# Side-chain changes in a nanobody directed at a DUF6916 protein

A methionine on an exposed strand marks the binding site on the target, a DUF6916 domain-containing protein from Alphaproteobacteria. The surrounding strands mix aliphatic and acidic side chains with accessible backbone. All structures here are predictions, and each binding outcome is computed from the modelled interface rather than measured.

Target sequence: MAEMSEIDRLTSEHFEARRNGPVTLEAGGETMALTIAEINAMGTSSREGGAFSVVFRGPREPVVEQAIHRLTFGADERADIFLVPLGPDGDGMLYEAVFT

Starting nanobody (VHH): QVQLVESGGGMVQPGGSLRLSCAASGFTFSNFHMSWVRRAPGKGPEWVSYIFPDGSNTLYADSVKGRFTISRDNAKNTLYLQMNSLKPEDTALYYCARGASLKRRMGYWGQGTQVTVSS

Predicted starting complex, target first:
Amino acid sequence: MAEMSEIDRLTSEHFEARRNGPVTLEAGGETMALTIAEINAMGTSSREGGAFSVVFRGPREPVVEQAIHRLTFGADERADIFLVPLGPDGDGMLYEAVFT
Amino acid sequence: QVQLVESGGGMVQPGGSLRLSCAASGFTFSNFHMSWVRRAPGKGPEWVSYIFPDGSNTLYADSVKGRFTISRDNAKNTLYLQMNSLKPEDTALYYCARGASLKRRMGYWGQGTQVTVSS
């Protein structure tokens, strides 16, 4: 059984620790490989450790919609994360998650 | 295609106020988190403020909290930054940006508007 991470306890350090590991997104019965492109501090908030954003990069196509998606980090660590497609860059399609 | 055009910058004395505007076009503005990012002389980009697509939530860097107010008018596709109690250290080029990324990418940031706070 995959382990679900408690989303309101995630910190930027959680994502930094996983920057070089595999990340997959589940979309409509398919999986899609992602990488972590950016982790940005965003100042103080009620979130422990402060607010931050993570930018993920996936393939140019297909583009997944703005929604909550289940991401798997490494073998079986799962989190349900709200992703907003930002647009392409030279290396693929960018998606942003904001943790407040 | 995607355009973000900042305006409202200028020179102001310490303690003064300015209101920045950002006209957005070429995308569905109301679907995006929006930010103000600034770049002071000789420094890297610094995130200033962030607003949710519907305007329901806002975030501020500690250095501007209580002095700056971000807002948006989704009917006019416009993002705003009201800057009060300005200080010399607020001197920077201010960019309107889609999302919270500090990497400038074509179509994600505007050209910037200069704010100079000086006696």

Numbering is sequential along each chain, not by an antibody scheme. In the starting model, binder Trp47, Tyr50 and Ala100 surround target Met42, while framework Asp62 and Lys65 hydrogen-bond to target Thr44. CDR3 reaches target Glu38 and the segment from Leu86 to Asp89. Every change is in the binder, and each mutant is compared with the parent sequence, the best design up to that point.

## 1. Leu102Ile/Arg105Glu

Carrying Leu102Ile/Arg105Glu, the binder is greatly impaired in predicted binding relative to the parent sequence. In the parent CDR3, Leu102 rests against target Asn40, and Arg105 forms salt bridges with target Glu38 and Asp89. The mutant has no reliable pose. A glutamate facing these acids probably repels them, although the changes are not separated. Neither is kept.

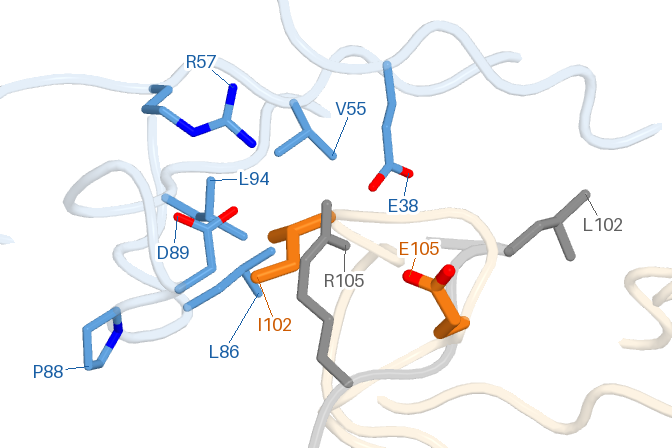
Arg105Glu and Leu102Ile are overlaid on the parent pose, with old side chains gray, new ones orange and target residues, including Glu38, Arg57 and Asp89, blue. In every panel, a dashed line is a polar contact in that particular model; the text counts only contacts that most of the models share.

## 2. Ser101His/Leu102Gln/Tyr108His

With Ser101His/Leu102Gln/Tyr108His, the binder is predicted to hold the target far less firmly. In the parent CDR3, Ser101 hydrogen-bonds to target Glu38, Leu102 contacts target Asn40, and Tyr108 hydrogen-bonds to the target backbone from Leu86 to Pro88. The mutant cannot be placed with confidence, and the loss cannot be assigned to one change. The parent sequence stands.

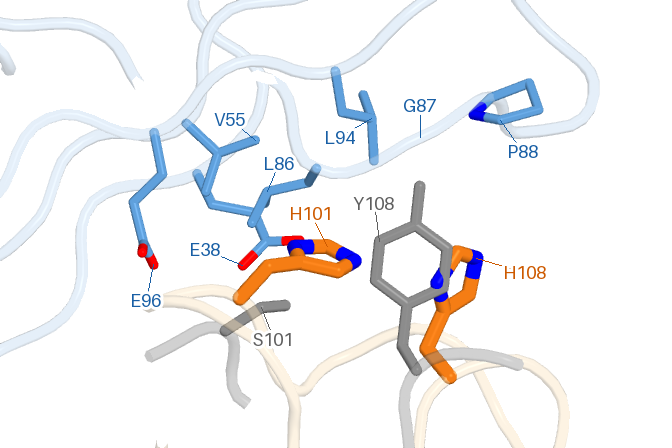
Ser101His and Tyr108His are overlaid on the parent pose near target Glu38, Leu86 and Gly87.

## 3. Asn31Gly/Gly99Ala

Bearing Asn31Gly/Gly99Ala, the binder is expected to bind much less strongly, and both changes are dropped. Asn31 in CDR1 only grazes target Gln66 and Val84, as Gly99 in CDR3 does target Leu86 and Glu96. These marginal contacts do not explain the result, and no dependable pose emerges. Adding or removing glycine may alter the loop shapes.

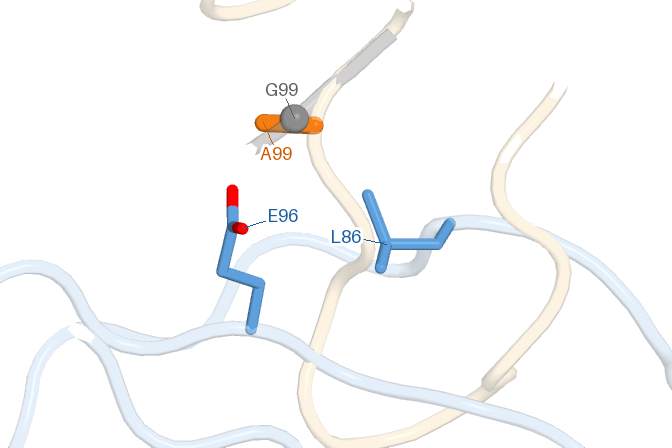
Gly99Ala is overlaid on the parent pose beside target Leu86 and Glu96.

## 4. Ser101Tyr

Carrying Ser101Tyr alone, the binder is severely impaired in modelled binding. The change removes the small side chain that hydrogen-bonds to target Glu38, and the mutant's placement is uncertain. A bulky, rigid ring may fit poorly between CDR3 and the target strands. Serine stays.

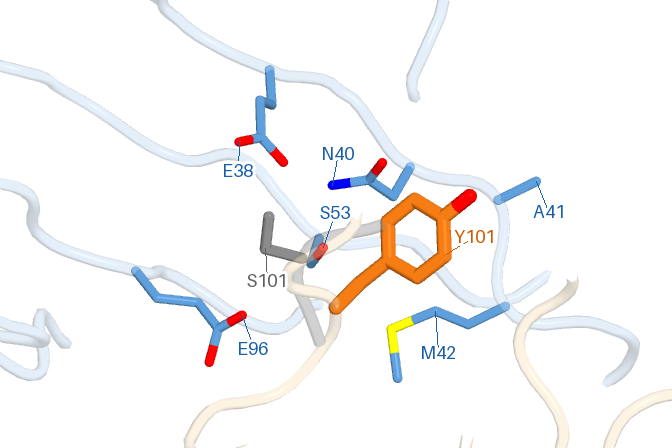
Ser101Tyr is overlaid on the parent pose among target Glu38, Asn40, Met42 and Glu96.

## 5. Tyr50Arg/Leu59Val/Ser101Arg

With Tyr50Arg/Leu59Val/Ser101Arg, the predicted hold on the target is far weaker. In the parent CDR2, Tyr50 covers target Met42 and Val98, and Leu59 meets target Thr100. Arginine at position 50 plausibly brings charge against nonpolar surface, but the shorter valine and the loss of Ser101's bond to target Glu38 may also matter. No reliable pose distinguishes these possibilities, and the mutant is discarded.

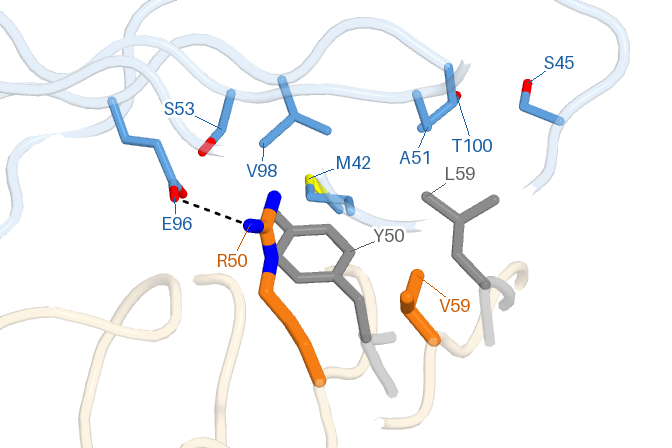
Tyr50Arg and Leu59Val are shown with target Met42, Val98 and Thr100.

## 6. Lys103Phe

Bearing Lys103Phe, the binder is predicted to bind less strongly. Lys103 in CDR3 lies against target Glu38. A flexible, positive side chain probably suits this acidic neighbour better than a phenyl ring does, although the mutant gives no trustworthy pose to confirm it. Lysine is retained.

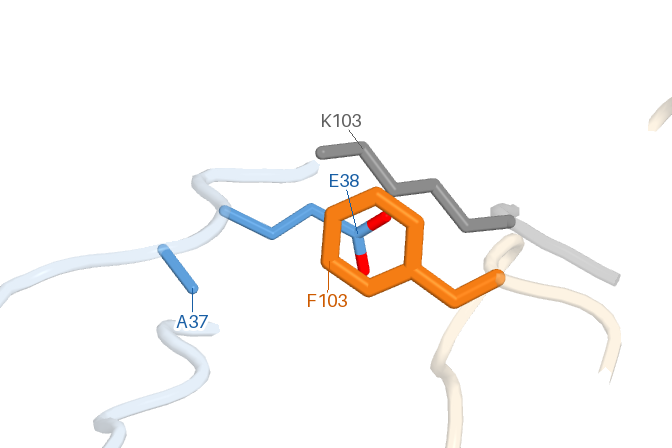
Lys103Phe is shown beside target Ala37 and Glu38.

## 7. Arg105Ser

Carrying Arg105Ser, the binder falls far below the parent sequence in computed binding and has no well-defined pose. Serine lacks the charge to pair with target Glu38 and Asp89, and probably the length to reach target Leu94. Losing arginine thus appears costly even without charge reversal, and Arg105 stays.

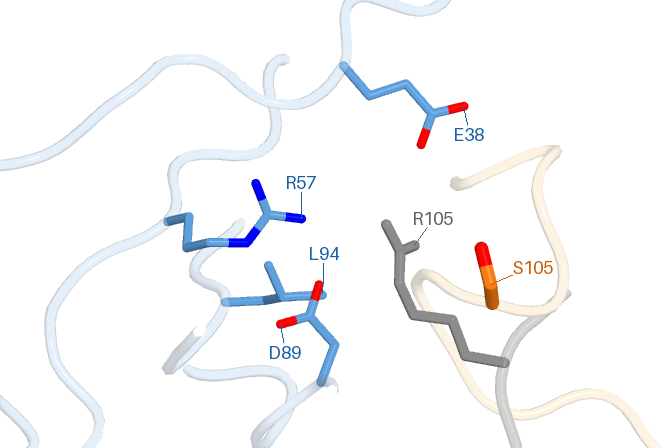
Arg105Ser is shown with target Glu38, Arg57, Asp89 and Leu94.

## 8. Phe32Arg

With Phe32Arg, the binder is expected to hold the target about as firmly. This CDR1 position trades packing against target Val84 for a hydrogen bond to the backbone of target Pro85. Binder Asp62 gains a bond to the target Thr44 backbone, and Arg105 gains packing against target Asp89. However, binder Phe52 leaves target Thr100, and Arg98 loses its bond to target Leu86. The exchanges seem to cancel, and the change is not adopted.

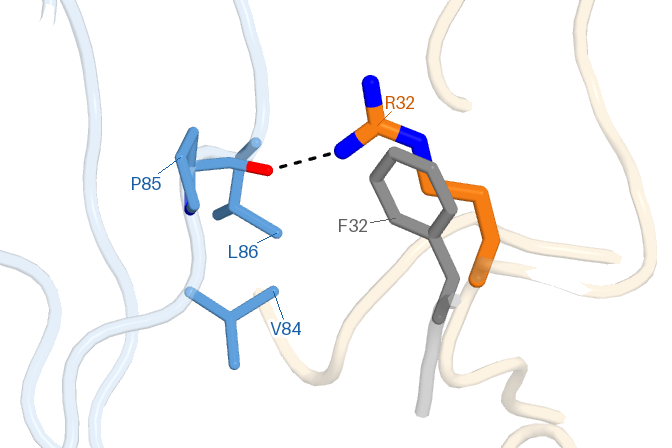
Phe32Arg is shown beside target Val84, Pro85 and Leu86.

## 9. Phe32Tyr/Leu59Tyr/Gly99His

Bearing Phe32Tyr/Leu59Tyr/Gly99His, the binder is predicted to bind far less strongly. Each change enlarges a residue: Phe32 against target Val84, Leu59 against target Thr100, and Gly99 near target Leu86 and Glu96. Crowding is plausible, but it cannot be located without a credible pose. None is carried forward.

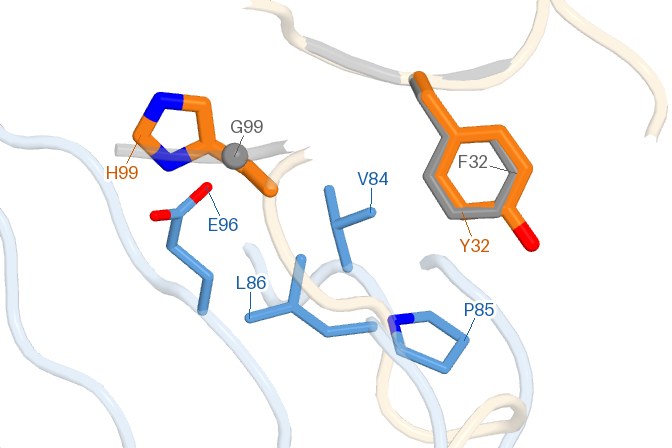
Gly99His and Phe32Tyr are overlaid on the parent pose near target Val84, Leu86 and Glu96.

## 10. Phe32Pro/Tyr50His/Arg105Lys

Carrying Phe32Pro/Tyr50His/Arg105Lys, the binder is greatly impaired in predicted binding and cannot be positioned reliably. Proline may distort CDR1 near target Val84, and histidine offers less surface to target Met42 and Val98. Lysine keeps the charge but may not bridge target Glu38 and Asp89 as arginine does. These effects are not separable, and the parent sequence remains.

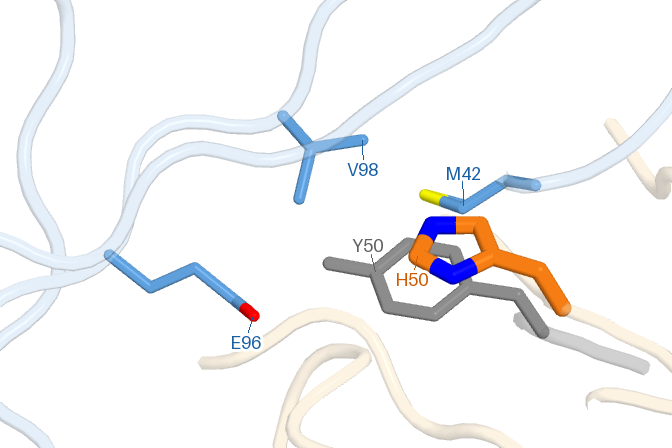
Tyr50His is shown with target Met42, Glu96 and Val98.

## 11. Pro53Ser/Ser101Leu/Tyr108Leu

With Pro53Ser/Ser101Leu/Tyr108Leu, the binder is predicted to hold the target more firmly, and this mutant becomes the parent sequence. Position 101 gives up its hydrogen bond to target Glu38 and settles against target Val55, Leu86 and Leu94. Leucine may fit this aliphatic patch in a way that tyrosine cannot.

Binder Leu108 still contacts target Gly87 but loses the tyrosine's bonds to the target backbone, while position 53 in CDR2 makes no consistent contact before or after. Elsewhere, binder Tyr50 gains contact with target Glu96, Leu59 with target Met42, and Asp62 with the target Thr44 backbone. The new nonpolar packing is a plausible source of the gain, but no change is isolated.

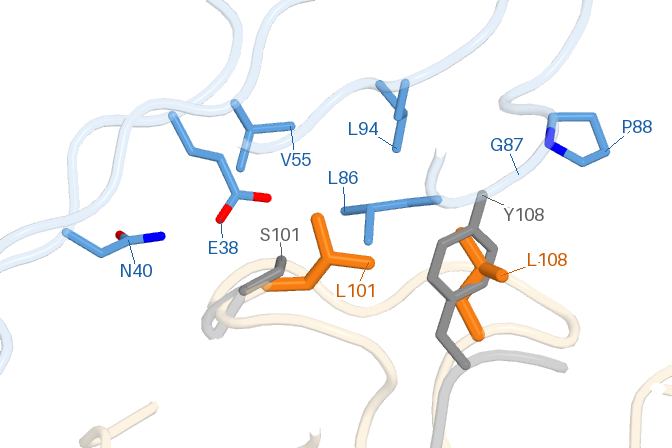
Tyr108Leu and Ser101Leu are shown with target Val55, Leu86, Gly87 and Leu94.

## 12. Leu59Tyr

Bearing Leu59Tyr, the binder is expected to bind much less strongly. Tyrosine keeps the contacts with target Met42 and Thr100 but loses target Ala51. Framework Asp62 and Lys65 also lose their hydrogen bonds to target Thr44, which suggests that the larger ring displaces this edge of the interface. Leucine is kept.

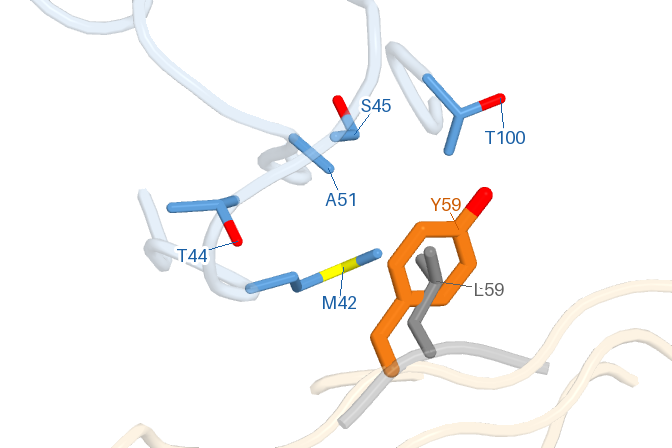
Leu59Tyr is shown with target Met42, Thr44, Ala51 and Thr100.

## 13. Ala100Leu

Carrying Ala100Leu, the binder is improved in predicted binding, and the change enters the parent sequence. This CDR3 residue keeps its contact with target Met42 and its backbone hydrogen bond to target Glu96. Its backbone bond to target Asn40 gives way to packing against that residue. The longer side chain probably covers surface that alanine leaves open.

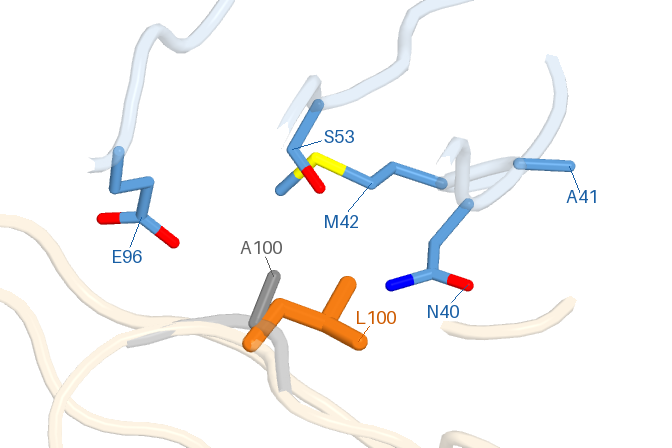
Ala100Leu is shown with target Asn40, Met42 and Glu96.

## 14. Arg98Phe

With Arg98Phe, the modelled hold on the target is essentially unchanged. The CDR3 arginine's hydrogen bond to the target Leu86 backbone disappears, and phenylalanine only brushes that residue. Binder Phe32 gains packing against target Leu86, which may compensate. The parent sequence keeps arginine.

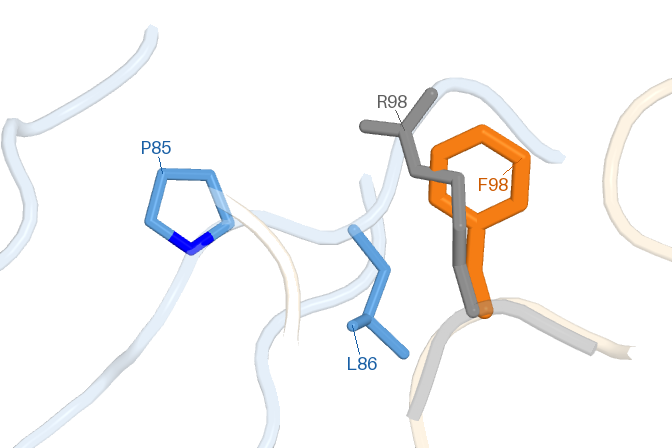
Arg98Phe is shown beside target Pro85 and Leu86.

## 15. Phe52Tyr

Bearing Phe52Tyr, the binder binds with about the same predicted strength. Phe52 in CDR2 lies against target Val98 and Thr100, whereas tyrosine hydrogen-bonds to target Thr100. The polar contact appears to offset the lost packing without adding to it, and the change is not kept.

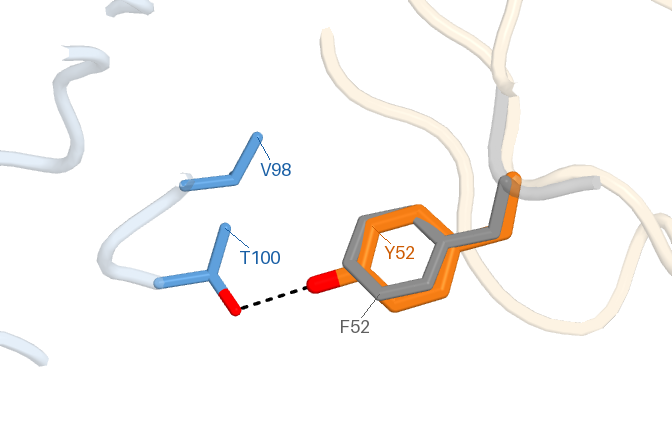
Phe52Tyr is shown with target Val98 and Thr100.

## 16. Phe32Leu/Leu108Tyr

Carrying Phe32Leu/Leu108Tyr, the binder improves on the parent sequence in computed binding, and both changes are carried forward. Phe32 only skims target Val84 to Leu86 in the parent, whereas Leu32 sits against target Leu86. The restored Tyr108 keeps contact with target Leu86 and Gly87, adds target Leu94, and hydrogen-bonds to the target backbone at Gly87 and Pro88.

Binder Leu101 also gains packing against target Glu38, while Arg105 loses packing against target Asp89. Tyrosine's ability both to pack and to hydrogen-bond may suit this segment, though its contribution is not separated from that of Leu32.

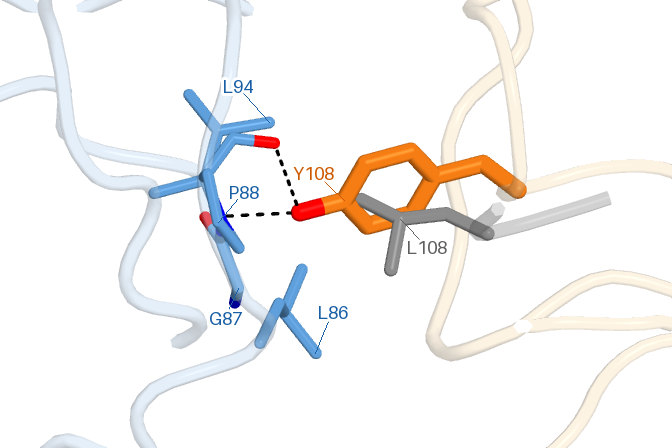
Leu108Tyr is shown with target Leu86, Gly87, Pro88 and Leu94.

## 17. Leu59Ile/Leu101Ile

With Leu59Ile/Leu101Ile, the binder is predicted to hold the target about as firmly. Ile59 preserves the contacts with target Met42 and Thr100, and Ile101 keeps target Glu38, Val55 and Leu86 while losing Leu94. Both positions seem to tolerate different branching at the same size. The leucines remain.

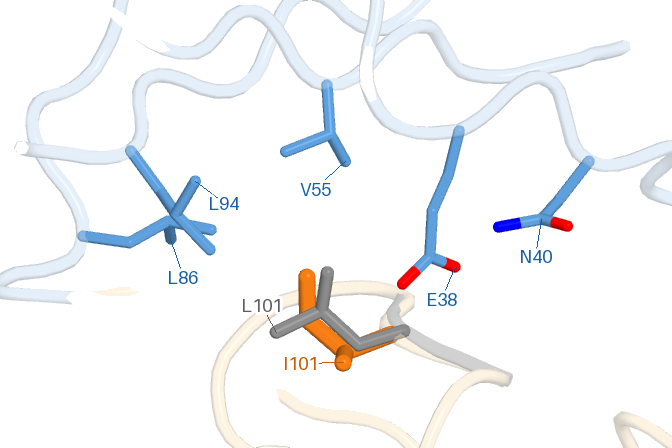
Leu101Ile is shown with target Glu38, Val55, Leu86 and Leu94.

## 18. Leu102Gln

Bearing Leu102Gln, the binder is expected to bind far less strongly, and leucine stays. Leu102 lies against target Asn40 and hydrogen-bonds through its backbone to target Glu38. Glutamine could in principle keep that bond, so the contacts do not fully explain the loss, and the mutant has no dependable pose. Leucine may help to shape CDR3.

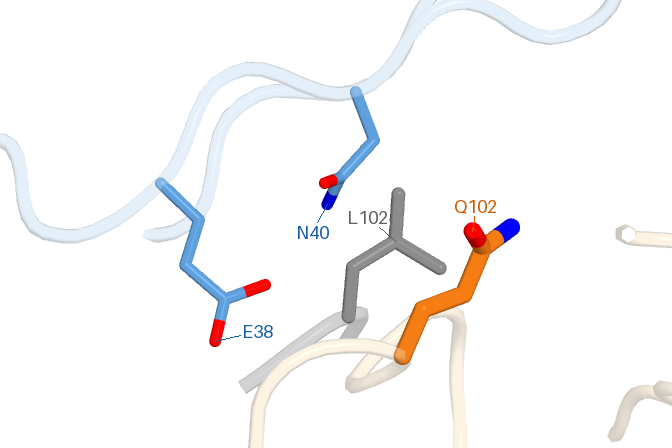
Leu102Gln is shown beside target Glu38 and Asn40.

## Final design and target preferences

The best design is mutant 16, which differs from the start by Phe32Leu/Pro53Ser/Ala100Leu/Ser101Leu. Its predicted binding is far better than that of the starting nanobody, and its interface is modelled with confidence.

Final sequence: QVQLVESGGGMVQPGGSLRLSCAASGFTFSNLHMSWVRRAPGKGPEWVSYIFSDGSNTLYADSVKGRFTISRDNAKNTLYLQMNSLKPEDTALYYCARGLLLKRRMGYWGQGTQVTVSS

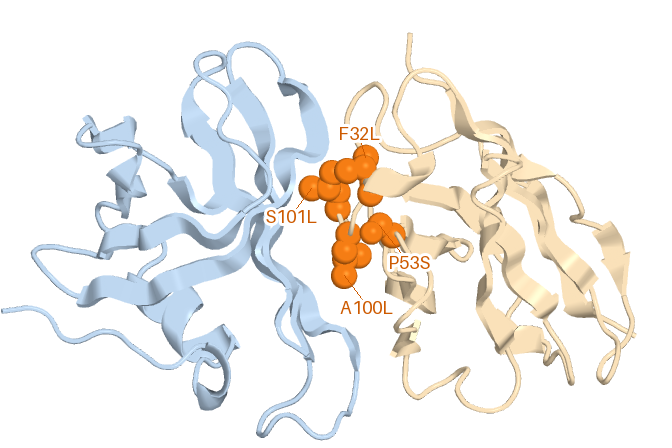
The final complex is shown with the target pale blue, the binder pale orange and the side chains that differ from the start as orange spheres.

The predictions favor a CDR3 that lays aliphatic side chains across the target strands: leucine at binder position 100 against target Asn40 and Met42, leucine or isoleucine at 101 against target Val55 and Leu86, and leucine at 102 beside target Asn40. Around these, they favor Lys103 next to target Glu38, Arg105 bridging target Glu38 and Asp89, and the combination of Leu32 and Tyr108 at target Leu86.

Across the site, the favored design keeps binder Trp47, Tyr50 and a leucine-sized residue at 59 around target Met42, along with the framework hydrogen bonds to target Thr44. Binder positions 32, 52 and 98 allow some variation. The predictions disfavor tyrosine at 59 or 101, glutamine at 102, phenylalanine at 103 and loss of Arg105. Replacements of binder Tyr50 or Gly99 also fare poorly, although they are tested only alongside other changes.